Interviewer: The target is a DNA-binding ferritin-like protein from Brevibacillus, or possibly one domain of it, and the binder is a 94-residue minibinder.

Target sequence: MLGTQTYQGMLHKIGEVKENPIRFDTMQAKQVSDALNPLLASIYTLYHQIKKHHWVVEGPQFRDLHQMLDEFAARLLKLADDLAERITVLAAYPISSPRKQQELCVFPVEEEGVFDLRFMLQNDLQAYQEIIVRYRDVIRLVANTGDFGSEHLLKAQLEQLEFDAHHLEHVLEADTLTRR

Starting binder: MEELIRRIRDILERPENITEEMAEAVLEAGEELKGQADPGDVERIRRLAEEAFEAAQSYRREASLGDPEARRAFRVLLRFEFLVKIIASLVRSQ

What is the site like?

Designer: It combines a loop, around the target's Val106 and Pro108, with a helical surface where charged residues such as Glu130, Arg134, Asp137 and Arg140 lie among nonpolar ones. Every structure and outcome here is a computed prediction, untested by experiment.

Interviewer: Is the S64K variant worse at binding than the starting design?

Designer: No, it is predicted to be better. Ser64, on the binder's third helix, only grazes the target's Pro108, Val109 and Glu111, and the lysine makes no lasting contact in this model. The contacts don't explain the gain, but S64K carries forward.

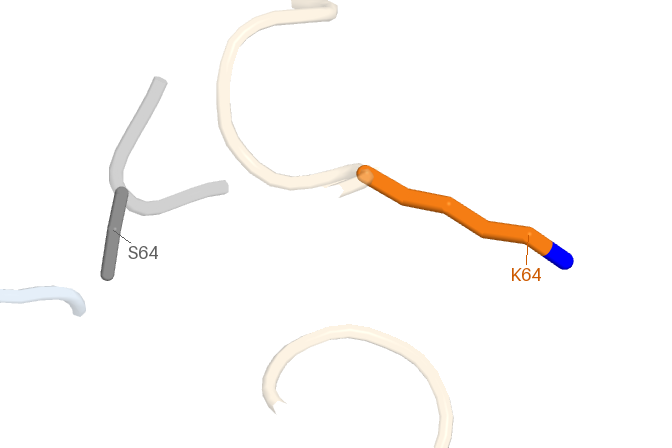
S64K, with the old binder laid onto the new pose, the old side chain gray and the new one orange; target residues, blue in close-ups, are too distant to be drawn here. Only one of the repeated predictions is pictured each time, with dashes for its possible hydrogen bonds; the discussion ignores those that don't recur across predictions.

Interviewer: With Q57N, would you call the result a stronger or weaker binder?

Designer: Weaker, by prediction. The binder's Gln57, also on helix 3, hydrogen bonds to the backbone of the target's Glu103. Asparagine is one carbon shorter and presumably cannot reach, since it holds no stable contact. Gln57 stays.

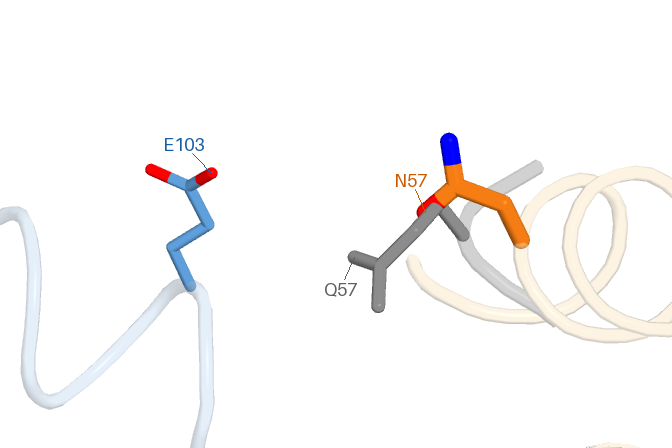
Q57N beside the target's Glu103.

Interviewer: Consider L78W. Does it raise, lower or preserve binding?

Designer: It lowers predicted binding. Leu78, on binder helix 4, rests against the target's Val106 and makes a backbone hydrogen bond with its Arg134. Tryptophan trades both for contact with the target's Leu104, while the binder's Arg71 and Phe74 come away from the target's Pro108. The rigid ring probably crowds the loop, and leucine is kept.

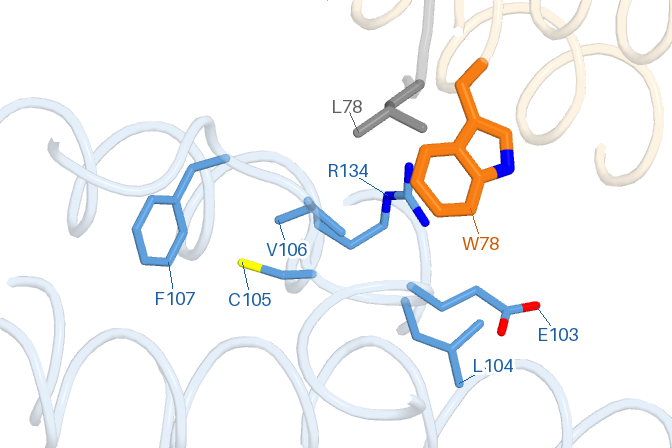
L78W with target residues Glu103 to Phe107 and Arg134.

Interviewer: Would ordering L78Y/R79D give me a better binder than I have now?

Designer: No, it is expected to be far worse, and both changes are dropped. Beforehand, the binder's Leu78 meets the target's Val106 and Arg134, while the binder's Arg79 touches the target's Val133 and forms a salt bridge with its Asp137. Afterward, the binder cannot be placed reliably. An aspartate facing Asp137 could be repelled, but this trial cannot separate that from the tyrosine's effect.

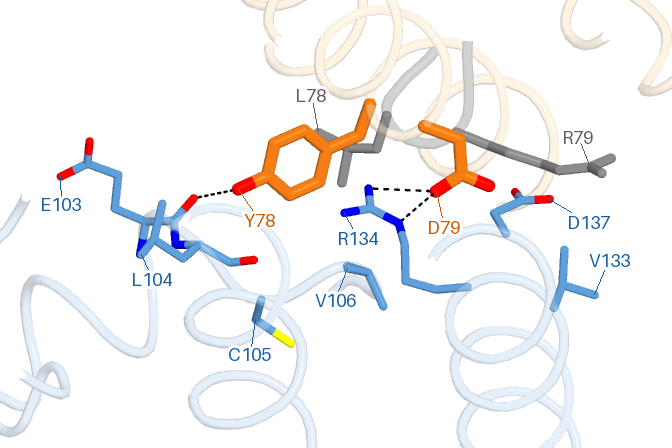
L78Y/R79D with target residues including Val106, Val133, Arg134 and Asp137.

Interviewer: How does L78R/I86Y change affinity?

Designer: It probably leaves it unchanged, going by the prediction. The binder's Arg78 gives up the target's Val106 but hydrogen bonds to the target backbone at Leu104 and Cys105. It keeps the backbone bond with the target's Arg134, though their positive charges now sit close. Further along helix 4, Ile86 touches the target's Asp137 and Leu141, whereas tyrosine touches Arg140 and Leu141. Gains and costs may cancel, and neither change is kept.

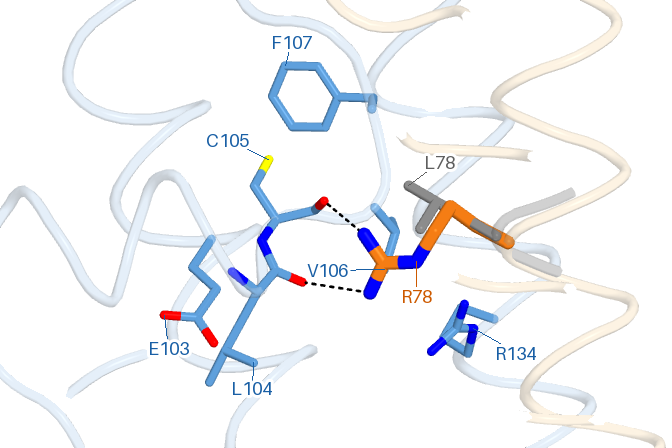
L78R with target residues including Leu104, Cys105, Val106 and Arg134.

Interviewer: Is L83S worse at binding than the best design so far?

Designer: Yes, it is predicted to be far worse. The binder's Leu83, on helix 4, leans on the target's Asp137, and serine has no settled contact. The binder's Leu78 also loses its bond with the target's Arg134, and the binder's Phe82 leaves the target's Leu141. I infer that nonpolar bulk here helps seat the neighboring residues. The change is discarded.

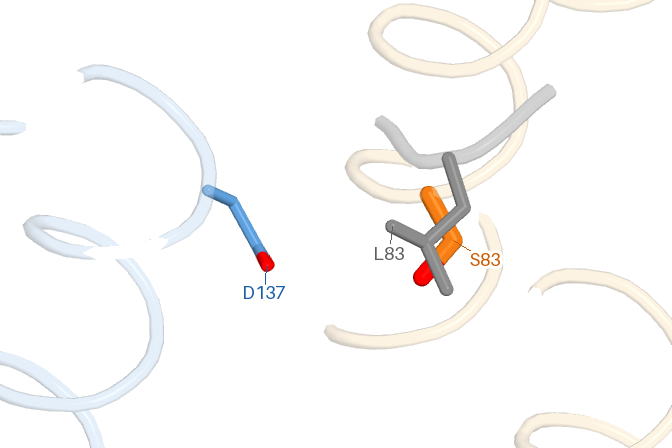
L83S beside the target's Asp137.

Interviewer: Would R79Y make a stronger or weaker binder?

Designer: Much weaker in the prediction, so Arg79 stays. That binder arginine lies against the target's Val133 and pairs with its Asp137. With tyrosine there is no dependable placement to inspect, but a neutral ring cannot form a salt bridge, which suggests the charge matters.

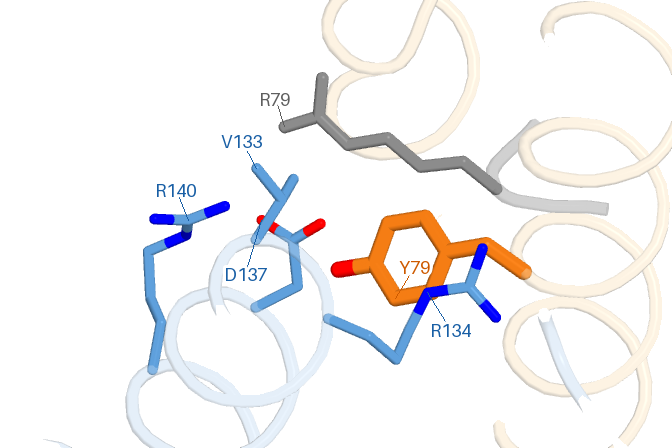
R79Y with the target's Val133, Arg134, Asp137 and Arg140.

Interviewer: Take R75M/F82S. Does it raise, lower or preserve binding?

Designer: It lowers computed binding sharply and is not kept. On binder helix 4, Arg75 touches the target's Pro108, hydrogen bonds to its Gln126 and forms a salt bridge with its Glu130. The binder's Phe82 nestles among the target's Ala35, Arg134, Asp137, Val138 and Leu141. With both the charge and the ring removed, no trustworthy complex emerges. Either loss, or both, could be responsible.

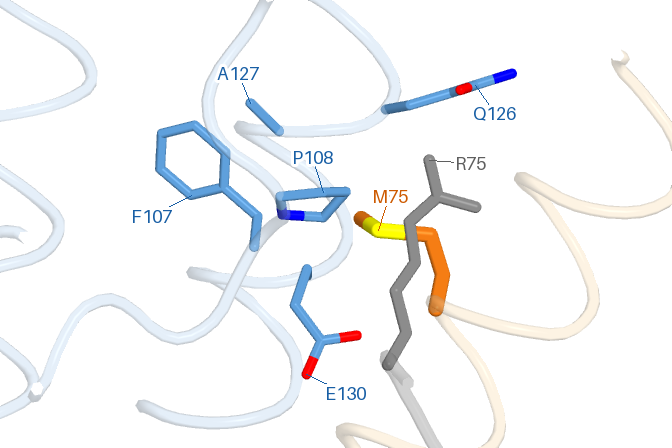
R75M with target residues including Pro108, Gln126 and Glu130.

Interviewer: Would ordering I86W give me a better binder?

Designer: Yes, a better one is predicted, and I86W joins S64K. The binder's Ile86 touches the target's Asp137 and Leu141, while tryptophan holds only Leu141 here. Nearby, the target's Arg140 leaves the binder's Leu27 and Glu31 for a salt bridge with the binder's Glu24, and the binder's Leu83 comes off Asp137. The broad ring may cover the nonpolar surface better, though these mixed shifts don't settle the cause.

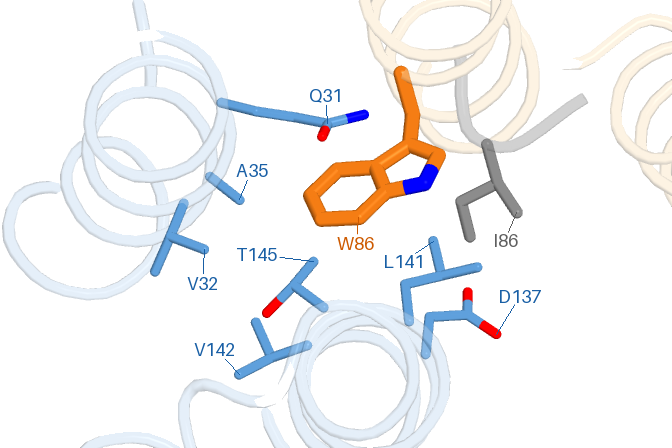
I86W with target residues including Gln31, Asp137, Leu141, Val142 and Thr145.

Interviewer: What does F82N do to affinity?

Designer: It probably lowers it, and the predicted drop is large. The binder's Phe82 contacts the target's Arg134, Asp137, Val138 and Leu141, but asparagine retains only Arg134. The bridge from the binder's Glu24 to the target's Arg140 goes too. A small polar amide seems a poor substitute for a ring covering nonpolar groups, and Phe82 stays.

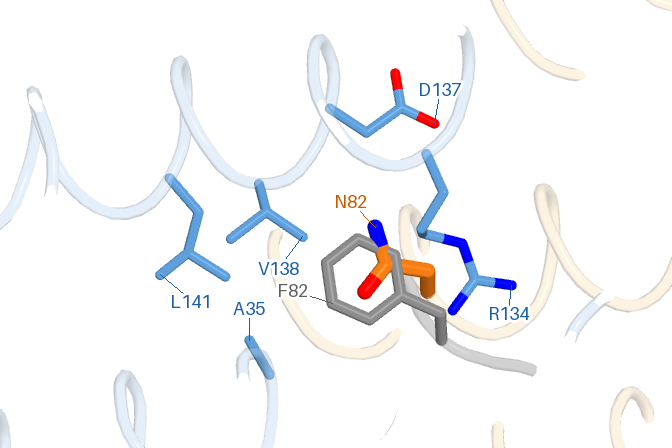
F82N with the target's Ala35, Arg134, Asp137, Val138 and Leu141.

Interviewer: Is W86F/L90Y worse at binding than the best design so far?

Designer: Yes, it is modelled as worse. Phenylalanine at binder position 86 keeps the target's Leu141 and adds its Arg140, and Tyr90 reaches the target's Asn144, where leucine had no regular partner. Arg140 returns from the binder's Glu24 to its Leu27 and Glu31. New contacts evidently don't guarantee improvement. Neither change can be blamed alone, and both are dropped.

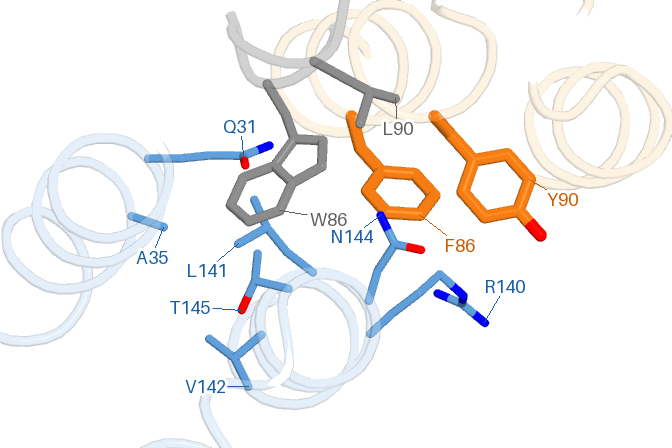
W86F/L90Y with target residues including Arg140, Leu141 and Asn144.

Interviewer: With L83F/I87V, would you call the binder stronger or weaker?

Designer: Stronger, as computed, and both changes carry forward. The binder's Leu83 has no persistent target contact at this stage, whereas phenylalanine reaches the target's Asp137 and Leu141. Binder position 87 makes no lasting contact either way, and the binder's Lys64 now meets the target's Val109. The ring may fill a gap, but the valine could contribute through the binder's own packing, so the credit belongs to the pair.

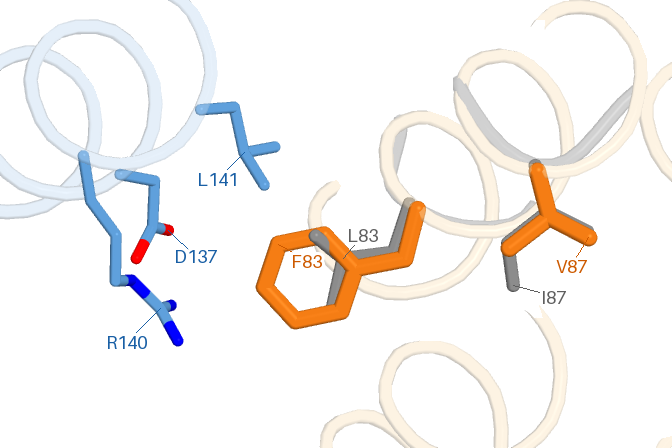
L83F/I87V with the target's Asp137, Arg140 and Leu141.

Interviewer: Consider F82N on this new background. Does it raise, lower or preserve binding?

Designer: It lowers predicted binding, though less severely than before. The binder's Asn82 again touches only the target's Arg134, giving up the ring's contacts with Ala35, Asp137, Val138 and Leu141. The binder's neighboring Phe83 might cushion the loss, but Phe82 is retained.

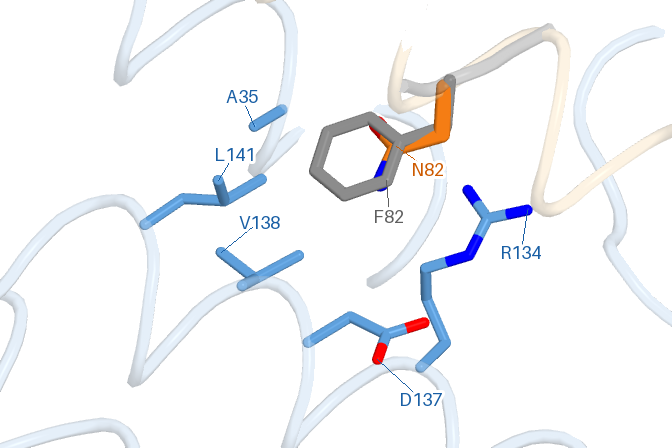
F82N in the design carrying L83F/I87V, with the target's Ala35, Arg134, Asp137, Val138 and Leu141.

Interviewer: Would ordering E24F give me a better binder?

Designer: No, the prediction is far worse. Glu24, on binder helix 2, forms a salt bridge with the target's Arg140, despite lying near its negatively charged Asp137. Phenylalanine still touches Arg140 but cannot pair with its charge. The binder's Lys64 also loses the target's Val109, and the binder's Trp86 loses a backbone hydrogen bond with the target's Gln31. The bridge appears to outweigh the nearby repulsion, and Glu24 stays.

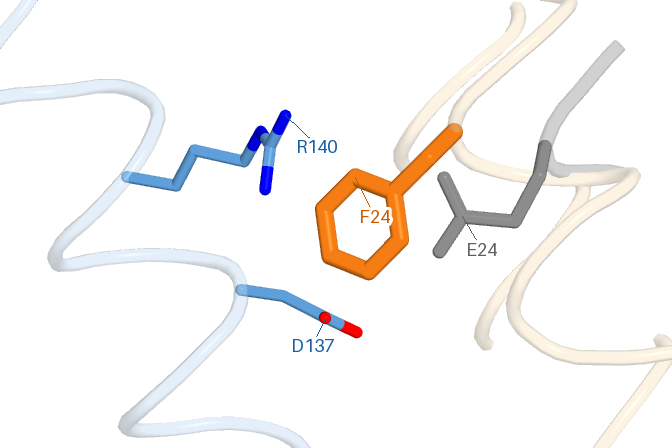
E24F with the target's Asp137 and Arg140.

Interviewer: How does W86M change affinity?

Designer: It probably lowers it, according to the prediction. By now the binder's Trp86 spreads across the target's Gln31, Leu141, Val142 and Thr145, with that backbone bond to Gln31. Methionine reaches only the target's Arg140 and Leu141. A slim, flexible chain likely covers this patch less well than a broad ring, and tryptophan is kept.

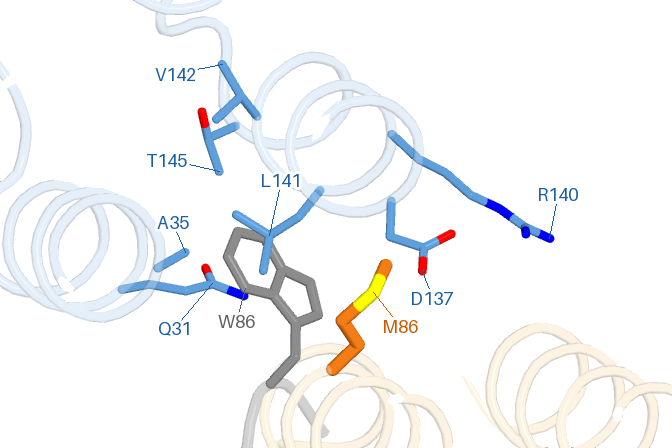
W86M with target residues including Gln31, Arg140, Leu141, Val142 and Thr145.

Interviewer: Is Q57K worse at binding than the best design so far?

Designer: No, it is predicted to be about equivalent. In this design the binder's Gln57 merely brushes the target's Glu103, and lysine finds no stable partner. Unlike in the Q57N trial, there is no steady hydrogen bond here to lose, which may explain the tolerance. The change is not adopted.

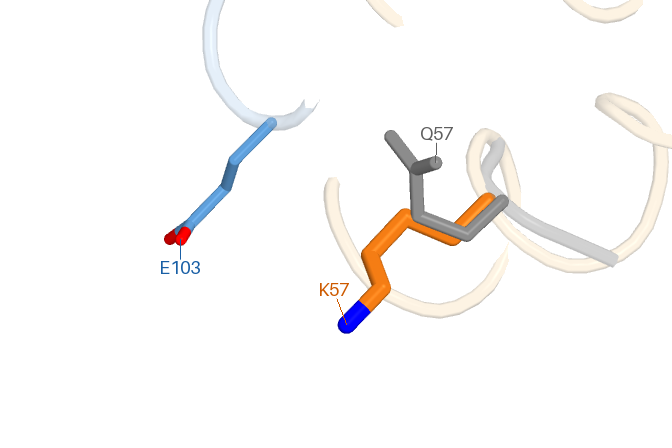
Q57K beside the target's Glu103.

Interviewer: Which design comes out best overall?

Designer: The one carrying S64K/L83F/I86W/I87V. It is predicted to bind far better than the start, and its interface is modelled with confidence.

Final binder: MEELIRRIRDILERPENITEEMAEAVLEAGEELKGQADPGDVERIRRLAEEAFEAAQSYRREAKLGDPEARRAFRVLLRFEFFVKWVASLVRSQ

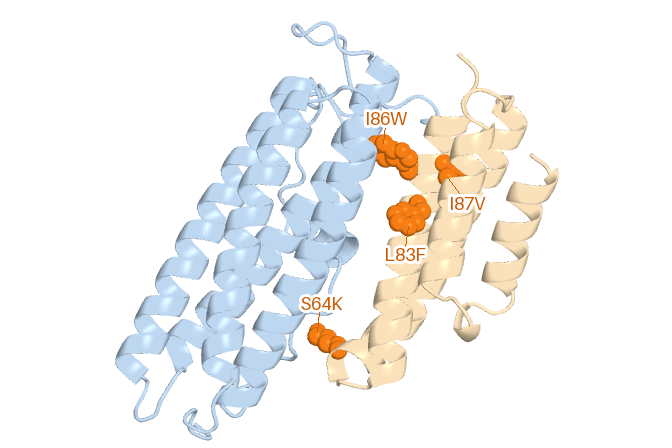
The whole final complex, with the target pale blue, the binder pale orange and the side chains that differ from the start as orange spheres.

Interviewer: So what does this target want from a binder?

Designer: The predictions favor an aromatic face on binder helix 4, gathered around the target's Leu141. The binder's Phe82 extends toward the target's Ala35 and Val138, and the binder's Trp86 toward the target's Gln31, Val142 and Thr145. Binder position 83 seems to need nonpolar bulk, with phenylalanine favored when paired with Val87.

They also favor complementary charges around that face: the binder's Arg79 against the target's Asp137, and the binder's Glu24 against the target's Arg140. Lysine is preferred to serine at binder position 64, and in the final model it pairs with the target's Glu111. The binder's Phe74 and Leu78 cover the target loop, and its Arg75 meets the target's Glu130, though no trial isolates Phe74 or Arg75.

On the binder, the predictions argue against small polar residues at 82 or 83, neutral rings in place of the charges at 24 or 79, a bulky ring at 78, and methionine in place of the tryptophan at 86.